# Shaping a nanobody to a Microbacterium DNA-binding protein

Let's begin with an arginine. It sits at the very end of a helix, its long, positively charged side chain just ahead of a loop containing an aspartate. It belongs to our target, an excisionase-family DNA binding domain-containing protein from Microbacterium, of which we may be seeing only one domain.

Here is the target: MRTGDSLHKPNWASIQTVAEYLDVSDDTIRRMIARGDIPARRFGPRLIRIDMNLLEAAREPVVLTEDQA

And here is the starting nanobody, our binder: DVQLVESGGGSVQAGGSLRLSCAASGKGVFILFMGWFRQAPGKEREGVAAGSRVSGRTYYADSVKGRFTVSLDNAENTVYLQMNSLKPEDTALYYCAAARIVSGDRLDPSEYNYWGQGTQVTVSS

Here is the predicted structure of the unmutated complex.
């Protein structure tokens, strides 16, 4: 959840979009979904979407450091 | 860079419990997995428990299933290891680790990019 917003609605993205975001192949994302490492939602027989807001939670948690790799 | 700081280690008698904590810091770095590894003297580092920060799914070594529980608190950037029913063979230096992604075994140390300094757990008979 986030506060202030009500901007807690999902931000659905395709497997391709997530693969590009994480810099891995589409097949890697499909395997991670199948293994349970990333949650995904099926909206139709071939329509799988991932909530990018959940992925953003994995980015923020840490304190400080200005490592800009 | 990501810094991982473990705490909660100590000495306990067999059958006892300990809770380890690991706080992560590293602004802007994507970390999908966090977990716990251990190394006893003269042995290879081995995976204990790990979890996905986005799915919440957890994974355990067979030797600790039913006794240890890993949990993730994304709001506090912290991973915990609750260790119950401790045995002398659980004596080891316990490390917190984090990975951007894991392509292979989620308990394989080679999959993890960032490591803490370790916290000692000693279980006496």
């Amino acid at each position: 959840m986030r506060t202030g917003d009500s901007l807690h609605k999902p931000n659905w993205a395709s497997i391709q979009t997530v693969a590009e975001y994480l810099d891995v192949s589409d097949d890697t994302i499909r395997r991670m979904i199948a293994r349970g490492d990333i949650p995904a939602r099926r909206f139709g027989p071939r329509l799988i979407r991932i909530d990018m807001n959940l992925l953003e939670a994995a980015r923020e948690p840490v304190v400080l450091t200005e490592d800009q790799a | 860079d990501v810094q991982l700081v473990e705490s909660g280690g100590g000495s306990v008698q067999a059958g006892g419990s300990l809770r380890l904590s690991c706080a992560a810091s590293g602004k802007g770095v994507f970390i999908l997995f966090m977990g716990w590894f251990r190394q006893a003297p003269g042995k290879e580092r081995e995976g204990v428990a790990a979890g996905s920060r986005v799915s919440g799914r957890t994974y355990y070594a067979d030797s600790v299933k039913g006794r240890f529980t890993v949990s993730l608190d994304n709001a506090e950037n912290t991973v915990y290891l609750q260790m119950n029913s401790l045995k002398p063979e659980d004596t080891a230096l316990y490390y917190c680790a984090a990975a951007r992604i894991v392509s292979g075994d989620r308990l394989d140390p080679s999959e993890y990019n960032y490591w803490g300094q370790g916290t000692q757990v000693t279980v006496s008979s």

Everything we say about binding comes from computed structures, and nothing has been measured. Residues are numbered sequentially along each chain, without an antibody numbering scheme. We compare each new design with the best so far, which we call the working design.

## 1. R53->D

Our first swap, R53->D in the binder's CDR2, seems to diminish predicted affinity. It replaces a long, positive side chain with a short, negative one. Neither version settles into a reliable position on the target, so we have no contacts to explain the difference. We keep R53.

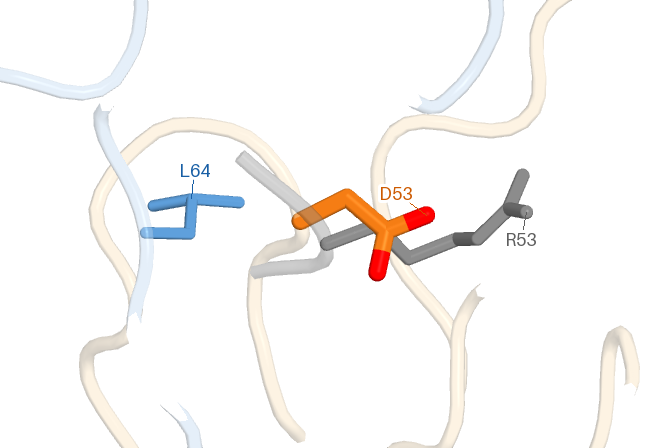
R53->D near target L64, with the old binder laid onto the new pose; in the close-ups, old side chains are gray, new ones orange and target residues blue. In every panel, a dashed line is a polar contact in that particular model; the discussion ignores those that don't recur across predictions.

## 2. V29->I and F33->Y

Predicted binding with V29->I and F33->Y, both in CDR1, surpasses that of the working design. We now have a credible pose. The binder's I29 hydrogen-bonds backbone to backbone with target E60, while Y33 rests against target M32 and D37 and hydrogen-bonds to D37.

Tyrosine adds a hydroxyl to phenylalanine's ring, which plausibly suits a greasy methionine beside a charged aspartate. The swaps arrive together, though, so we cannot divide the credit. Both go forward.

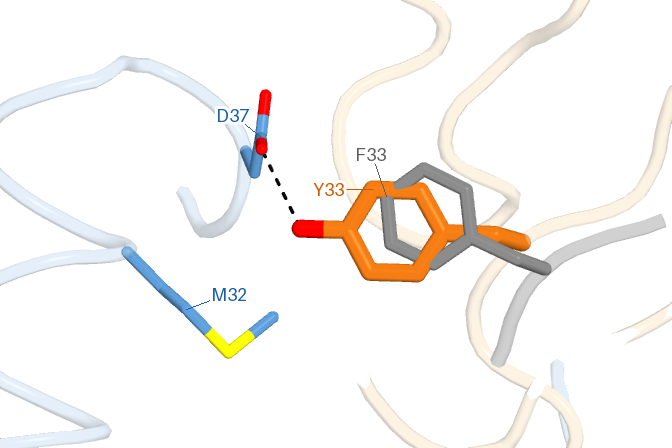
F33->Y beside target M32 and D37.

## 3. Y33->A

The computed verdict on Y33->A is reduced binding. Alanine has neither the ring that lies against target M32 and D37 nor the hydroxyl that can bond to D37, and the pose becomes uncertain. This suggests that the tyrosine helps seat the binder, without telling us which part matters more. Y33 stays.

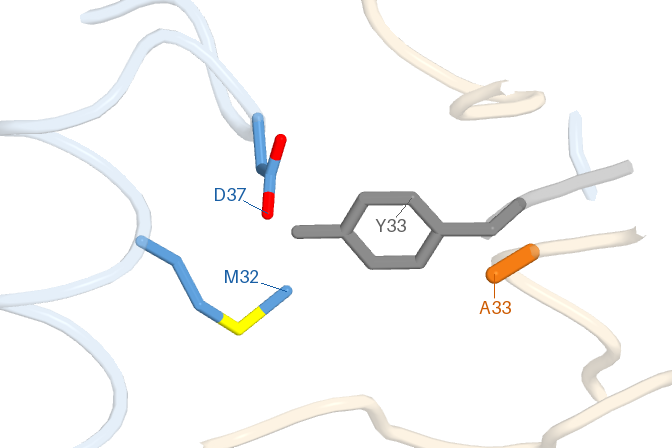
Y33->A with target M32 and D37.

## 4. Y59->E

Y59->E, in CDR2, seems to leave predicted affinity intact. The tyrosine's hydrogen bond to target D37 disappears, and glutamate finds no lasting partner. Elsewhere, the binder's Y33 gains a hydrogen bond to target R35, while G26 and G28 lose backbone bonds to the target's E60, P61 and V63.

The Y59 bond looks dispensable, but with no advantage to the swap, we keep the tyrosine.

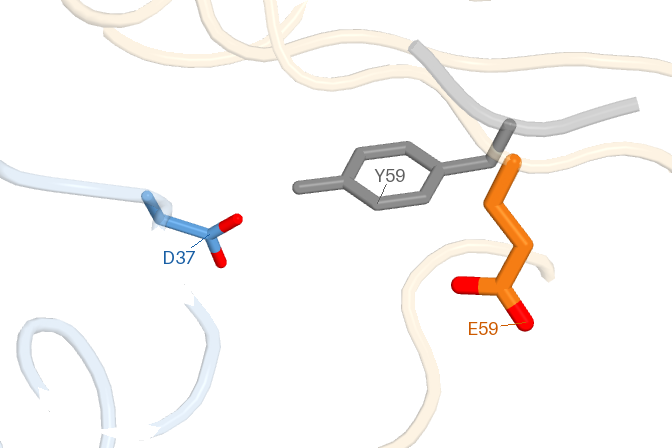
Y59->E near target D37.

## 5. V54->F

Modelled binding by the V54->F variant falls far behind that of the working design. In CDR2, the valine nestles against the target's I38, P39 and L54, a hydrophobic patch. Phenylalanine is hydrophobic too, yet with it the binder has no dependable pose. The ring is probably too bulky for this spot, and we retain V54.

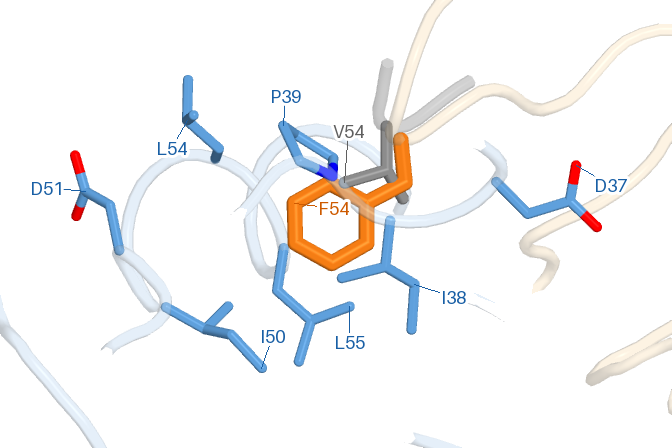
V54->F among target D37, I38, P39, I50, D51, L54 and L55.

## 6. S103->D

For S103->D, in CDR3, the predicted verdict is improved binding. Serine makes a hydrogen bond from its backbone to target R35. Aspartate preserves that bond and adds a salt bridge to target R31.

Those arginines lie about a turn apart on one helix, making an inviting face for a negative charge. The salt bridge likely explains the gain, which comes even as the binder's V54 slips off target P39. We carry D103 forward.

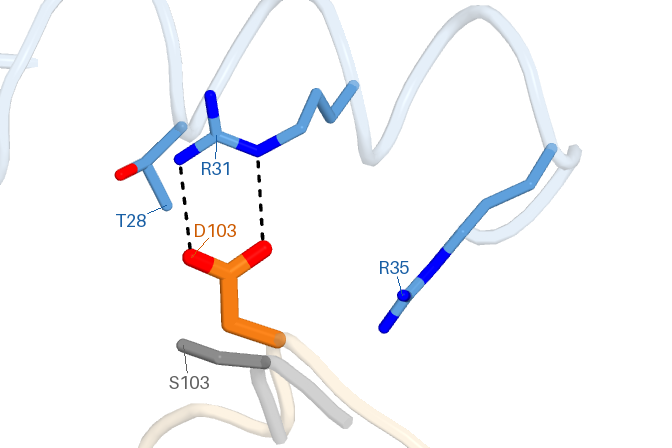
S103->D alongside target T28, R31 and R35.

## 7. G104->Y

Next door, G104->Y seems to weaken predicted affinity. The glycine's backbone hydrogen-bonds to target R35, whereas tyrosine loses that bond and only grazes the arginine. The binder's V54 picks up target L55, but that does not make up the difference.

Glycine can adopt backbone angles that other residues find costly, and this loop may need that freedom to approach R35. G104 remains.

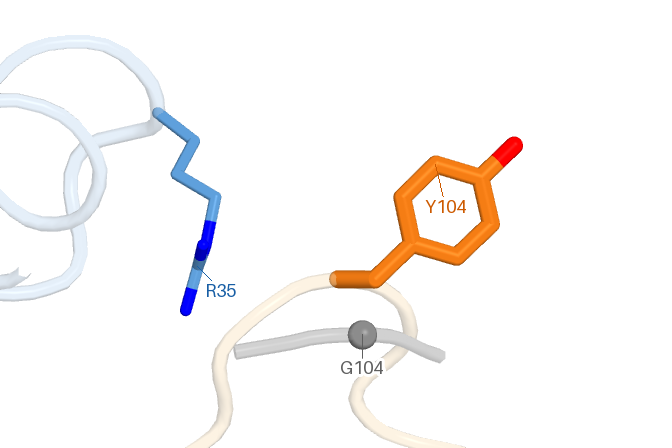
G104->Y beside target R35.

## 8. G26->N

Predicted binding with G26->N, in CDR1, resembles that of the working design. Glycine pairs its backbone with those of target P61 and V63. Asparagine instead bonds to the backbone of target A58 and, through its own backbone, to E60.

The neighbourhood rearranges. The binder's K27 and N77 gain contacts with target E60, and L32 with A58, while G28, I29 and I31 give up contacts with target R59 or E60. These exchanges appear to balance, and we stay with glycine.

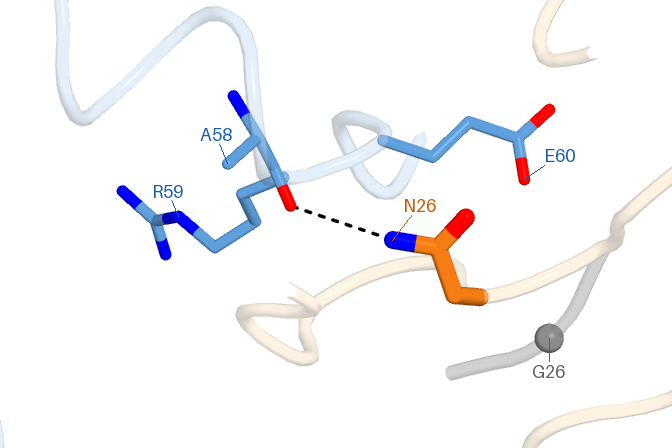
G26->N near target A58, R59 and E60, with the old binder laid onto the new pose.

## 9. V54->S

The computed verdict on V54->S is greatly reduced binding. In the working design, valine sits against target I38 and L54. With the small, polar serine, the pose is no longer trustworthy.

Put this beside the phenylalanine result, and we can infer that the position needs both hydrophobic character and modest size. We keep valine.

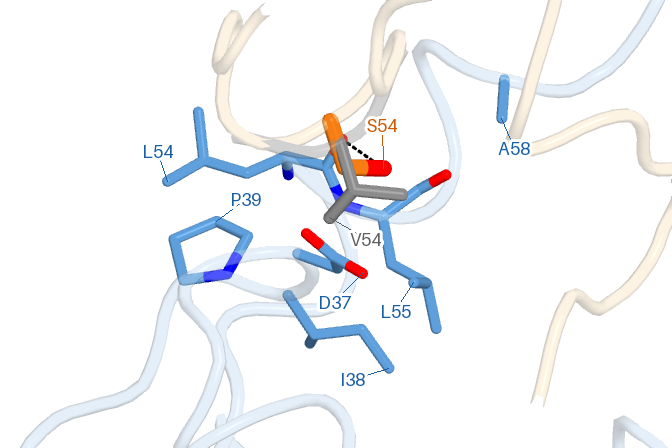
V54->S among target D37, I38, P39, L54, L55 and A58.

## 10. L32->F and S52->Y

Together, L32->F in CDR1 and S52->Y in CDR2 seem to cut predicted affinity sharply. The binder's L32 only brushes target L22, M32 and A58, while S52 lies against target D37 and hydrogen-bonds to its backbone.

With aromatic rings at both positions, no convincing pose emerges. Crowding is a reasonable guess, but either swap could be responsible, and neither goes forward.

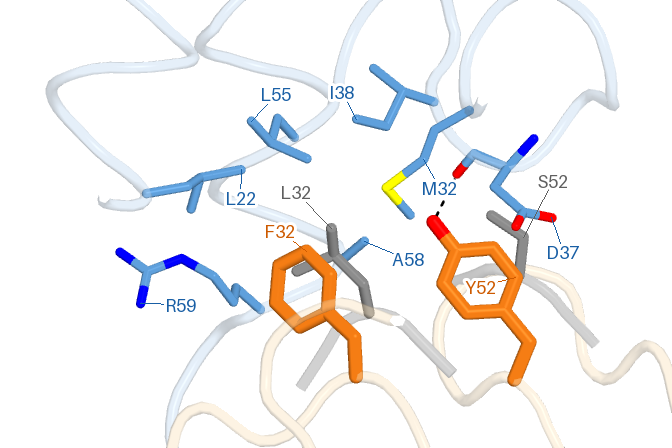
L32->F and S52->Y with target L22, M32, D37, I38, L55, A58 and R59.

## 11. G28->H

Modelled binding by the G28->H variant trails that of the working design. This CDR1 glycine uses its backbone to bond with target R59 and E60. Histidine also bonds to both, and it leans against R59 and V62.

But look further out: the binder's G26 loses its backbone bond to target V63, R53 its salt bridge to E60, and N74 its contact with A57. The larger residue apparently gains locally at its neighbours' expense. We keep G28.

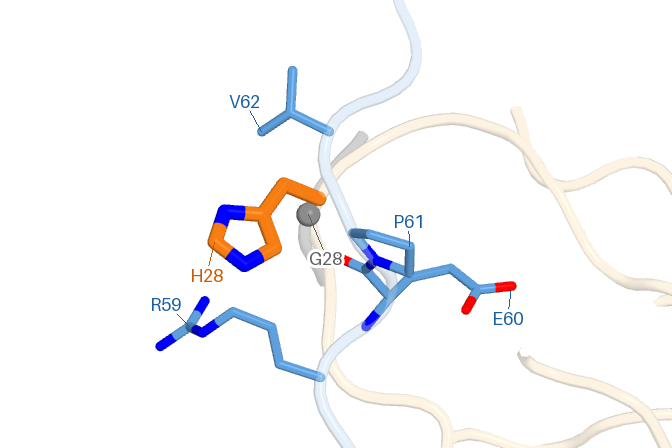
G28->H beside target R59, E60, P61 and V62.

## 12. I29->Y and R100->Y

For I29->Y in CDR1 with R100->Y in CDR3, the predicted verdict is much weaker binding. Before the swaps, the binder's I29 pairs its backbone with target E60, and R100 hydrogen-bonds to the backbone of target L22. Afterwards, the binder cannot be placed with confidence.

The rings may disturb either attachment, and we cannot tell which. We take neither swap.

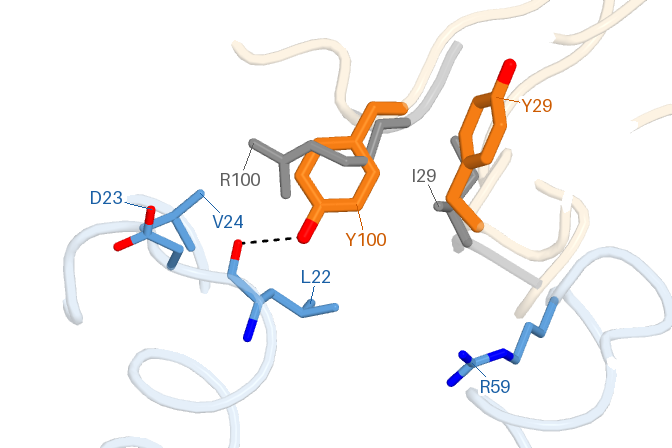
I29->Y and R100->Y with target L22, D23, V24 and R59.

## 13. F30->I

F30->I, in CDR1, seems to enhance predicted affinity. Phenylalanine contacts the target's Y21, L22, L55, E56 and R59, and isoleucine keeps all of these except E56. Meanwhile, the backbones of the binder's G26, K27 and G28 gain hydrogen bonds to target E60, although R53 loses its salt bridge there.

Perhaps the smaller side chain still covers the hydrophobic patch while letting CDR1 settle around E60. I30 joins the working design.

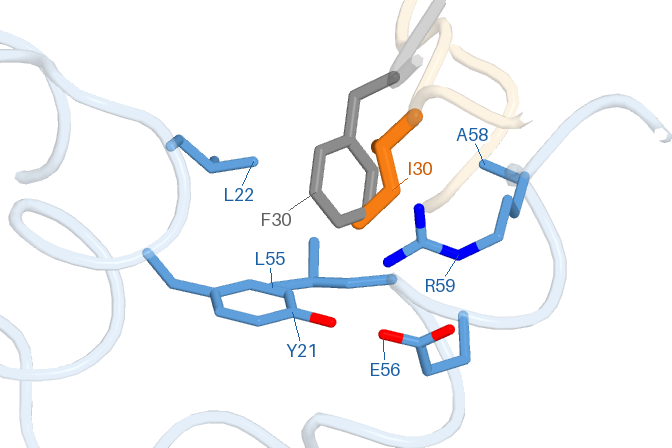
F30->I among target Y21, L22, L55, E56, A58 and R59.

## 14. R106->P

Predicted binding with R106->P, in CDR3, is on a par with the working design. The binder's arginine has mixed relations with the target. It forms a salt bridge with D37, rests on R35 and bonds to its backbone, but also brings positive charges together. Proline simply rests on R35.

Elsewhere, the binder's S55 and Y59 gain contacts with target D37, D103 bonds to T28, and V54 leaves I38. These shifts and the relief of repulsion may offset the lost bonds. We leave R106 in place.

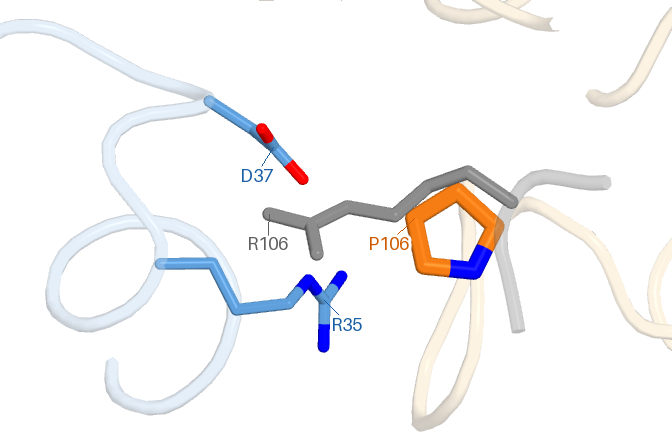
R106->P with target R35 and D37.

## 15. I29->R and R100->I

The computed verdict on I29->R with R100->I is a large drop in binding. At binder position 29, arginine retains isoleucine's backbone bonds and packing with target E60. At position 100, isoleucine cannot replace the hydrogen bond to the backbone of target L22, and it makes no consistent contact.

That casts suspicion on losing R100, but no design tests that swap alone. Both are set aside.

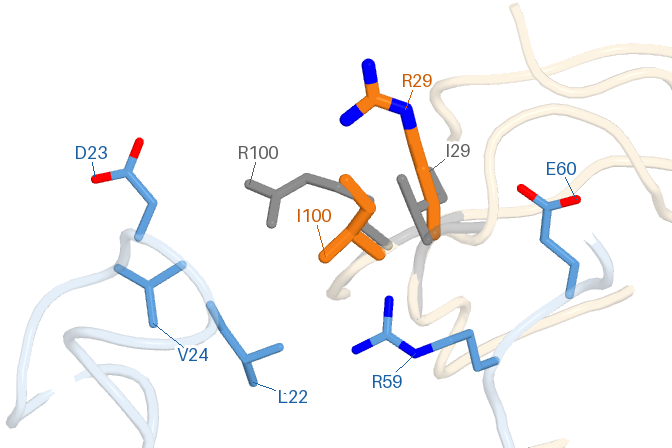
I29->R and R100->I with target L22, D23, V24, R59 and E60.

## 16. G26->T

G26->T seems to diminish predicted affinity greatly. Threonine keeps the backbone bond to target V63 and touches E60, but it loses glycine's bonds to E60 and P61. The binder's I29 also loses a bond to E60 and V54 leaves target I38, while D103 gains a bond to T28.

Asparagine is tolerated here in an earlier background, so glycine may not be essential. Threonine branches close to the backbone, which may restrict the loop's shape. We keep G26.

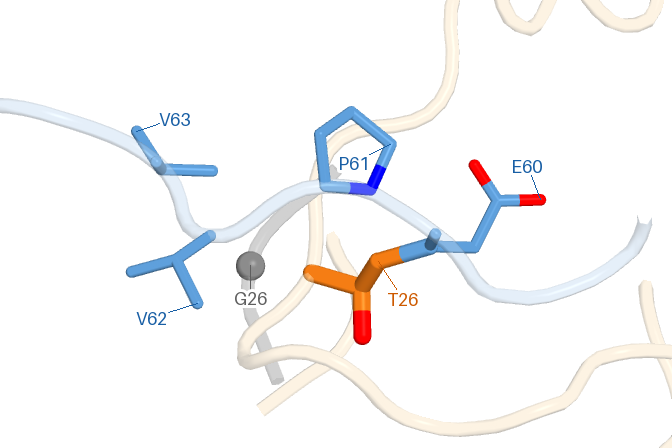
G26->T along target E60, P61, V62 and V63.

## 17. G28->S and R53->F

Modelled binding with G28->S and R53->F lags far behind that of the working design. The binder's G28 makes backbone bonds to target R59 and E60, while R53 lies against target A58 and bonds to its backbone.

After the swaps, the pose is unresolved. Serine may constrain CDR1, and phenylalanine's side chain cannot supply arginine's hydrogen bond, but we cannot separate their effects. Neither is kept.

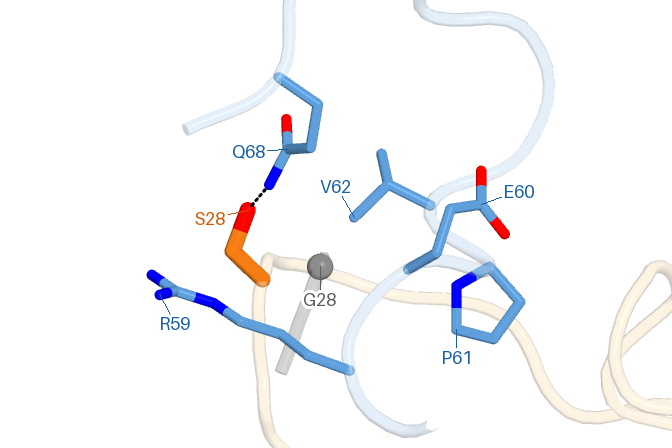
G28->S beside target R59, E60, P61, V62 and Q68.

## 18. R53->I

For R53->I alone, the predicted verdict is greatly reduced binding. Isoleucine still touches target A58, but the hydrogen bond to its backbone is gone. Over in CDR1, G26 loses bonds to target E60 and P61, and K27 loses its bond to E60.

Arginine's long reach and hydrogen-bond donors may therefore help steady the neighbouring loop. That reading also fits the poorer predictions with aspartate and phenylalanine here. R53 stays.

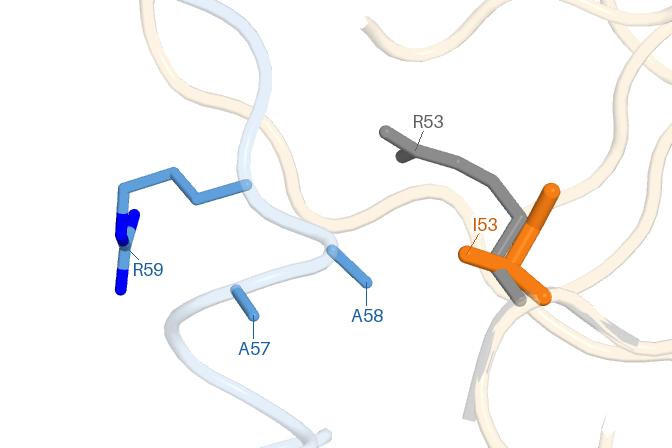
R53->I near target A57, A58 and R59.

## 19. G28->H

G28->H, now with I30 in place, seems to lower predicted affinity. Histidine keeps the backbone bond to target R59 and lies against R59 and V62, but it gives up glycine's bonds to E60. The binder's G26, K27 and I29 lose bonds to E60 too, although R53 regains its salt bridge.

In both backgrounds, then, a side chain here appears to disturb CDR1's backbone contacts. We retain glycine.

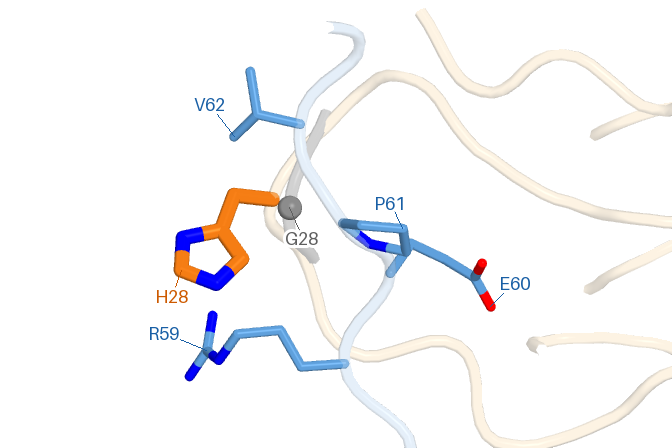
G28->H with target R59, E60, P61 and V62.

## What this target wants

Our best overall is design 13, which carries V29->I, F30->I, F33->Y and S103->D. Its predicted binding is far better than the start's, though confidence in the modelled interface is only moderate.

Here is its sequence: DVQLVESGGGSVQAGGSLRLSCAASGKGIIILYMGWFRQAPGKEREGVAAGSRVSGRTYYADSVKGRFTVSLDNAENTVYLQMNSLKPEDTALYYCAAARIVDGDRLDPSEYNYWGQGTQVTVSS

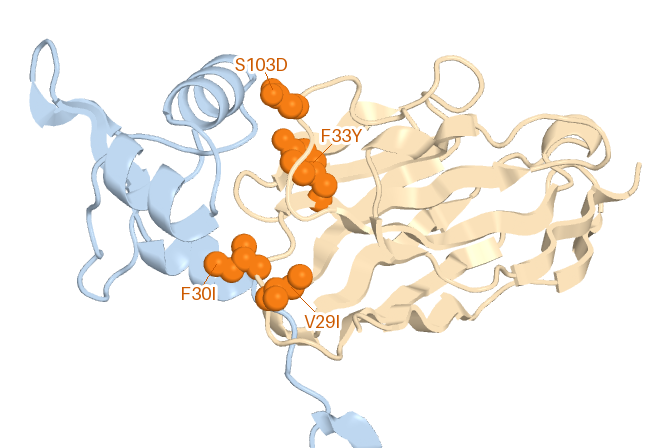
The whole final complex, with the target pale blue, the binder pale orange and side chains that differ from the start as orange spheres.

First, the predictions favor a CDR1 whose backbone can follow the target from A58 to V63, especially around E60. Glycines at binder positions 26 and 28 suit this arrangement, and R53 appears to support it by bonding to the backbone of target A58.

Second, they favor hydrophobic side chains of moderate size. The binder's I30 covers target Y21, L22 and L55, and V54 meets I38, P39 and L55. At position 33 they favor tyrosine, with a ring for target M32 and a hydroxyl for D37.

Third, they favor an acidic residue at binder position 103, facing target R31, and a glycine at 104 that offers its backbone to R35, the arginine we began with. R100 and S52 are sensible to retain, although the evidence comes only from paired swaps. Binder positions 59 and 106 look more forgiving.

As for what to avoid, the predictions argue against a bulky or small polar residue at binder position 54, threonine at 26, histidine at 28, tyrosine at 104, and giving up Y33 or R53. Above all, they favor side chains that fit their own patch while preserving the backbone hydrogen bonds around them.